Mutating a minibinder against a Uma2 family endonuclease

The site on this Uma2 family endonuclease from Oharaeibacter diazotrophicus posed a mixed chemical problem. It presented tryptophan, methionine and aliphatic side chains beside charged residues and exposed backbone, so a partner had to cover nonpolar surface while accommodating polar groups. All structures and binding outcomes described here were computed, not measured.

Target sequence: MSSFARQDDTMSVDEFLAVEAGVPDGEKWELLGGVLWKMMAGGTMAHNVIIQNIAGALRSRLRAVGSPCRPFTENLKIVRPELGLAAYPDVVVDCGPFDPAATALSEPSVLVEVLSPATRAKDIGEKGPLYRRIPSVKHILFVAQATPEIEIYGVAGDGFQVRRLQGLEEIVHLEALGMTLSMREIYQDLFA

Starting 64-residue minibinder: MDEFEELVARILRKSEEVELITESEDLRFYTMATEKGLFALGIQDGRIKIFRIKSVEDEEEEEQ

Each step was made from the current lead, initially the starting design, and compared with it. Mutations always refer to the binder.

Step 1, Glu59Tyr, was predicted to impair binding. The glutamate had rested against target Trp37, and the tyrosine kept that contact while reaching target Ala121, Lys122 and Glu126. These added contacts did not explain the loss, and the mutation was dropped.

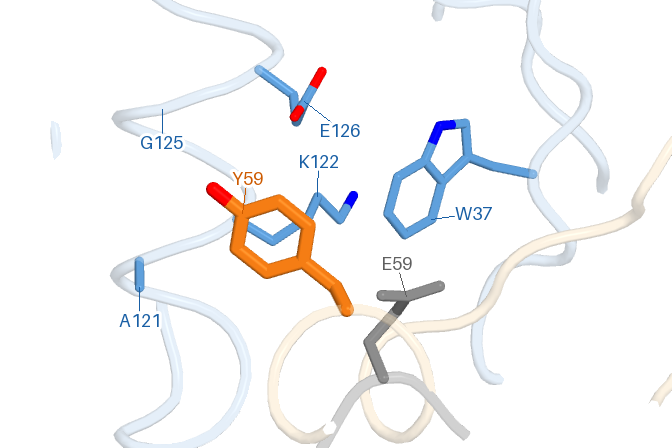
Glu59Tyr, with the old side chain in gray, the new one in orange and target residues, including Trp37, Lys122 and Glu126, in blue. Only one of the repeated predictions is pictured each time, with dashes for its possible hydrogen bonds; the text counts only contacts that most of the models share.

In step 2, Thr31Ile/Phe51Leu/Arg52Thr, computed binding went down sharply. Binder Thr31 had touched target Trp29, binder Phe51 had covered target Asp9, Thr10 and Met11, and binder Arg52 had grazed target Asp8 and Leu36. The variant could not be placed reliably and was discarded. Losing the aromatic ring may have mattered, but the three mutations were not tested separately.

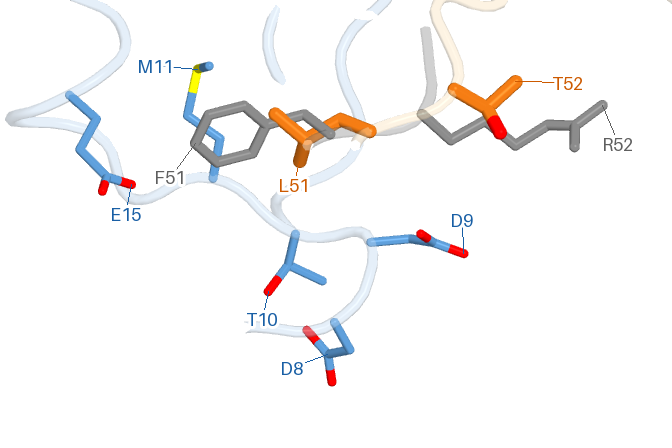
Phe51Leu and Arg52Thr, shown with target Asp8, Asp9, Thr10, Met11 and Glu15.

Step 3, Val56Ala, left computed binding about the same. Valine had met target Ala118, Thr119 and Lys122, whereas the shorter alanine reached only Thr119, suggesting that the other contacts contributed little. The current lead kept valine.

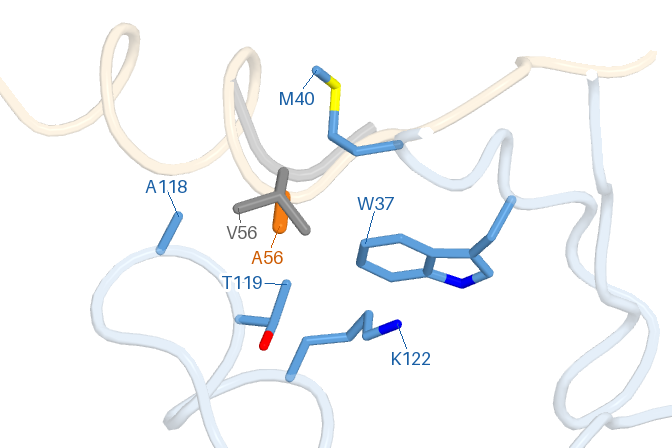
Val56Ala, shown with target residues including Ala118, Thr119 and Lys122.

With Ser55Thr in step 4, the modelled interface improved. Both side chains only brushed target Trp37 and Lys38 from a binder loop, but neighbouring binder Val56 gained a contact with target Met39. The branched threonine may have restricted the loop and settled its neighbour against the target. This variant became the current lead.

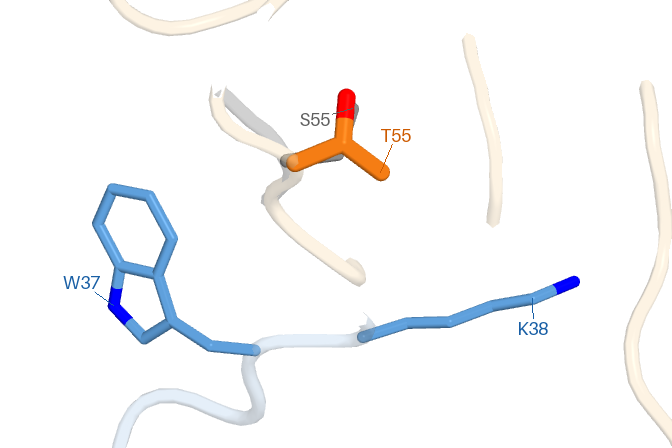
Ser55Thr beside target Trp37 and Lys38.

Step 5 introduced Phe29Lys/Lys49Glu/Ile50Glu, and the modelled interface deteriorated severely. Binder Phe29 had sat among target Met11, Val19 and Trp29, binder Lys49 had formed a salt bridge with target Glu15, and binder Ile50 had lightly touched target Asp8 and Asp9. No dependable bound arrangement emerged, and the set was rejected. A charge in the hydrophobic patch and new carboxylates near acidic residues were both plausible causes.

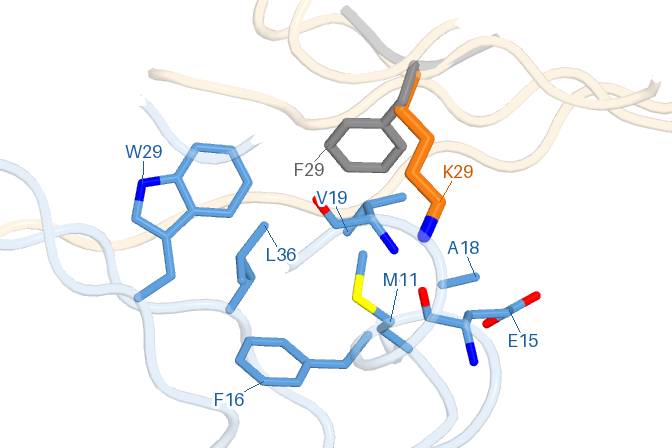
Phe29Lys, overlaid on the earlier design's pose, with target residues including Met11, Val19 and Trp29.

Thr55Phe, in step 6, sent computed binding down. The ring lay against target Lys38, which threonine had only skimmed, but binder Ile53 lost its own contact with that lysine. Binder Val56 traded target Met39 for Trp37, and binder Ile21 traded target Pro24 for Val23. The bulky ring seemed to disturb the surrounding fit, and threonine stayed.

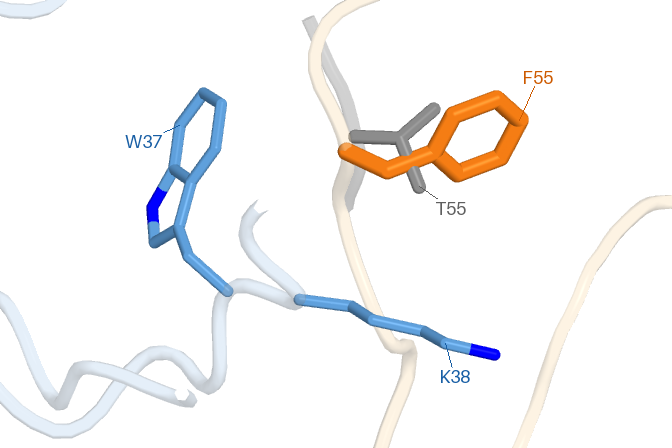
Thr55Phe beside target Trp37 and Lys38.

Step 7 repeated Glu59Tyr, now alongside binder Thr55, and predicted binding was essentially unchanged. Tyrosine removed a negative charge near target Glu126, made the same packing contacts as in step 1 and hydrogen-bonded to the backbone of target Ala121. This apparently favorable chemistry brought no net gain, and the mutation was not kept.

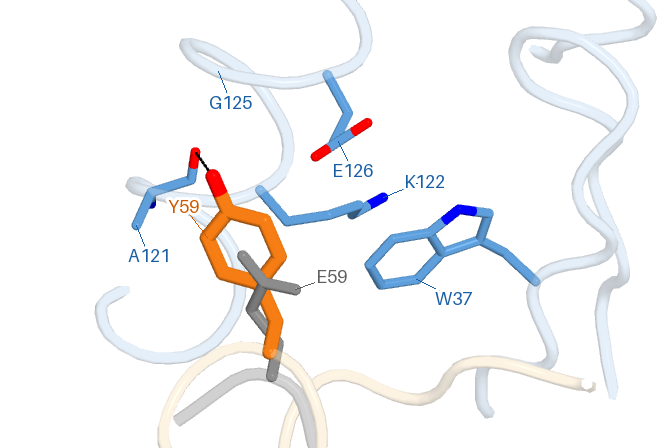
Glu59Tyr with target Trp37, Ala121, Lys122, Gly125 and Glu126.

In step 8, Phe51Trp made no appreciable difference to computed binding. Like phenylalanine, tryptophan covered target Thr10 and Met11 from the binder's fourth strand. It also reached target Glu15 and hydrogen-bonded to the Thr10 backbone. Phenylalanine probably already supplied the useful packing, and it remained.

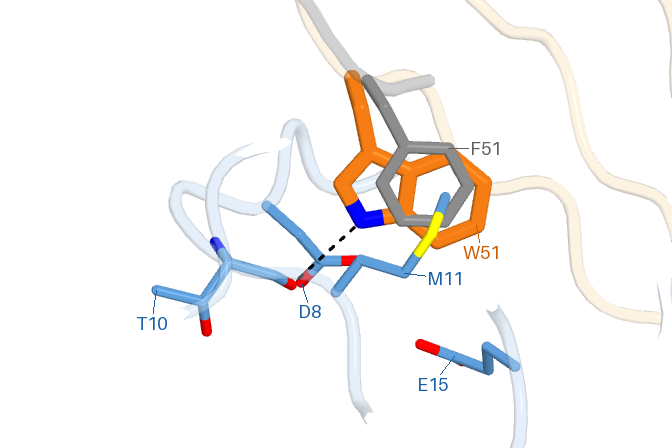
Phe51Trp with target Asp8, Thr10, Met11 and Glu15.

After Glu19Gln in step 9, the modelled interface was neither better nor worse. The glutamate, on the binder's first strand, had been near the like charge of target Glu27, while the neutral glutamine just grazed target Pro24. Any repulsion relieved was presumably weak, and the current lead stood.

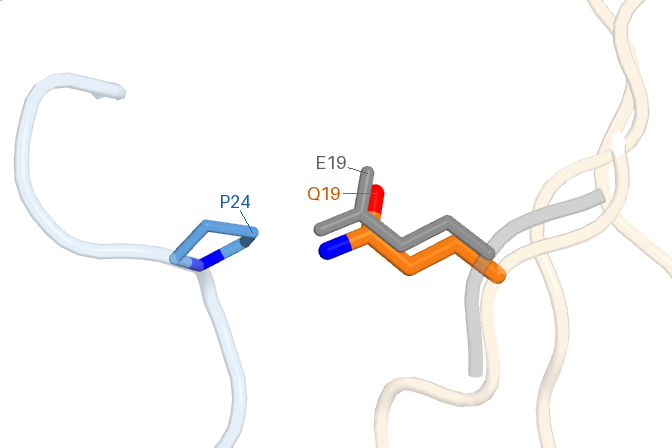
Glu19Gln beside target Pro24.

Step 10, Lys49Gln/Phe51Asn/Lys54His, was predicted to impair binding greatly. Binder position 49 exchanged its salt bridge with target Glu15 for a hydrogen bond to the backbone of target Thr10. Position 51 gave up packing against target Thr10 and Met11 for a hydrogen bond to the Asp9 backbone. Binder His54 preserved the lysine's contacts, including backbone pairing with target Leu36 and Lys38. Elsewhere, binder Val56 lost target Met39 and Ala118, and binder Ile21 shifted from target Pro24 to Val23. The new hydrogen bonds probably could not replace the charge pair and the ring, although no single cause was isolated. The set was dropped.

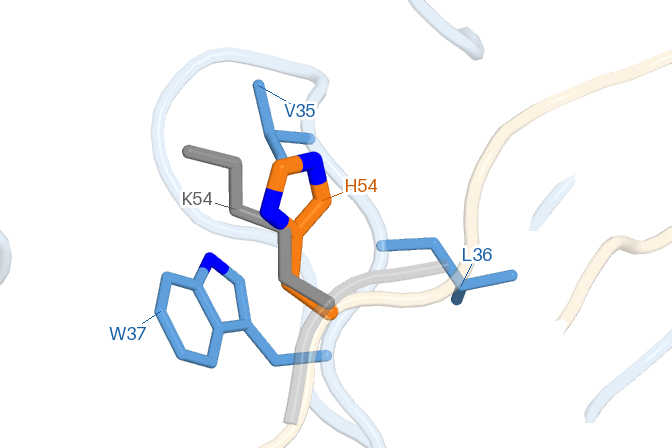
Lys54His with target Val35, Leu36 and Trp37.

With Phe51Trp/Lys54Arg/Val56Leu in step 11, computed binding held roughly steady. Tryptophan again bonded to the backbone of target Thr10, and leucine added target Lys122 to the valine's contacts. Arginine, like lysine, lay against target Val35 and Trp37 and paired with target Leu36 and Lys38 through its backbone, an interaction that many side chains can support. These conservative mutations were not carried forward.

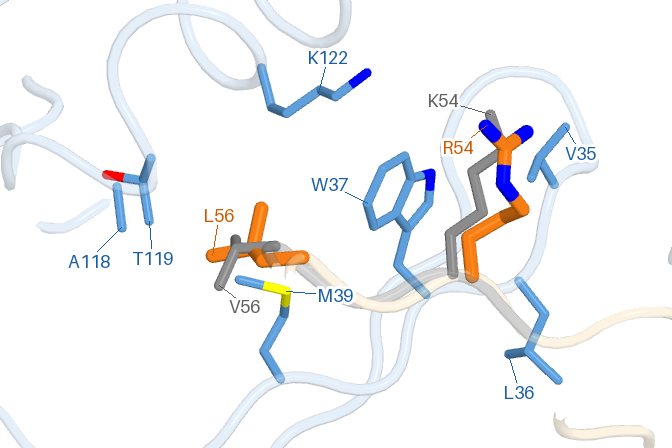
Lys54Arg and Val56Leu with target residues including Val35, Trp37, Met39 and Lys122.

Step 12, Glu59Val, had little effect on predicted binding. Valine retained the contact with target Trp37 and removed the like charge near target Glu126. As with tyrosine, removing that charge gave no benefit, suggesting that it cost little. Glutamate stayed.

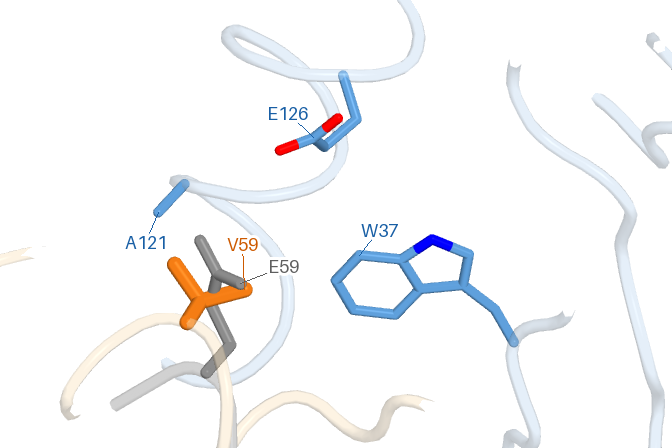
Glu59Val with target Trp37, Ala121 and Glu126.

Step 13 combined Thr22Ile/Val56Leu/Glu60Ala, and computed binding went up. Binder Thr22 had hydrogen-bonded to the backbone of target Val19, whereas isoleucine packed against target Val19 and Gly22. Leucine kept target Met39, Ala118 and Thr119 and added Lys122. Binder Glu60 had brushed target Pro117 and Ala118, while alanine made no lasting contact. Extra nonpolar packing was a reasonable explanation, but the credit could not be divided, and Val56Leu had also been part of the neutral set in step 11. All three mutations entered the current lead.

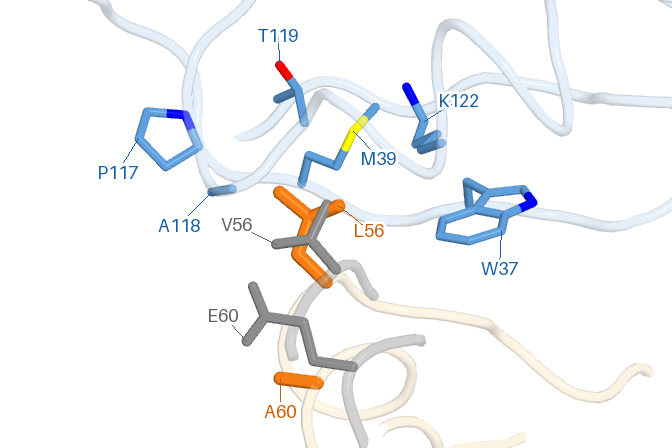
Val56Leu and Glu60Ala with target residues including Met39, Pro117, Ala118, Thr119 and Lys122.

In step 14, Phe4Val/Lys49Arg/Phe51Trp left the modelled interface about as good as before. Binder position 4, in the first helix, had no stable target contact with either side chain. Arginine kept the salt bridge to target Glu15 and added one to target Asp9, and both arginine and tryptophan bonded to the backbone of target Thr10. However, binder Ile50 lost a backbone hydrogen bond to target Asp9, possibly offsetting those gains. The set was not adopted.

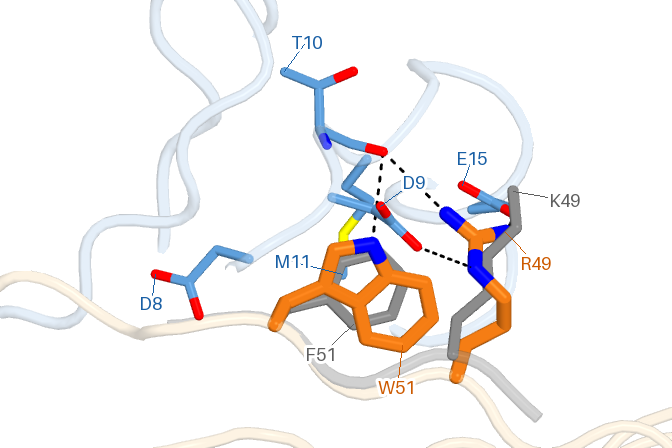
Phe51Trp and Lys49Arg with target Asp8, Asp9, Thr10, Met11 and Glu15.

Step 15 applied Glu59Tyr to the current lead, and computed binding stayed about level. Tyrosine once more extended beyond target Trp37 to Ala121, Lys122 and Glu126, and was again left out. In none of the three backgrounds had its broader contact improved the prediction.

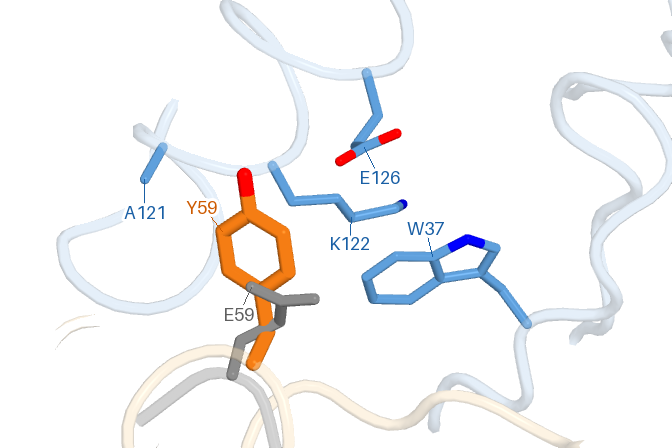
Glu59Tyr with target Trp37, Ala121, Lys122 and Glu126.

The best design overall came from step 13 and carried Thr22Ile/Ser55Thr/Val56Leu/Glu60Ala. Its predicted binding was far better than that of the starting design, and its interface was modelled with confidence.

Final sequence: MDEFEELVARILRKSEEVELIIESEDLRFYTMATEKGLFALGIQDGRIKIFRIKTLEDEAEEEQ

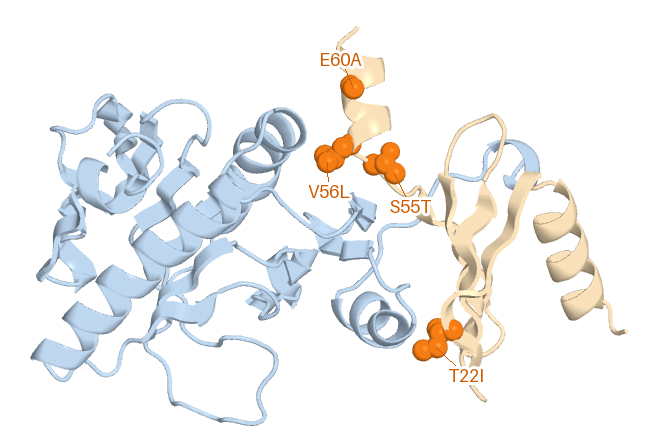
The whole final complex, with the target in pale blue, the binder in pale orange and side chains that differ from the start as orange spheres.

For this target, the predictions favored hydrophobic cover over the surface around Met11, Ala18, Val19, Gly22 and Trp29, supplied by binder Ile21, Ile22, Leu27 and Phe29, with Thr31 alongside. Near target Asp8 to Met11 and Glu15, they favored a positive residue at binder position 49, either lysine or arginine, and an aromatic one at 51, either phenylalanine or tryptophan. Binder Arg52 added a salt bridge to target Asp8. Backbone hydrogen bonds joined binder Ile50 to target Asp9 and binder Lys54 to target Leu36 and Lys38. Threonine was preferred at binder position 55, while 56 accepted aliphatic side chains of several sizes.

The predictions argued against a bulky ring at binder position 55 and, on the evidence of combined mutations, against putting charge into the hydrophobic patch, placing acids beside the target's acidic loop or removing the ring at 51. Extra contacts at binder position 59, and relief of like charges at 19 or 59, brought no predicted gain.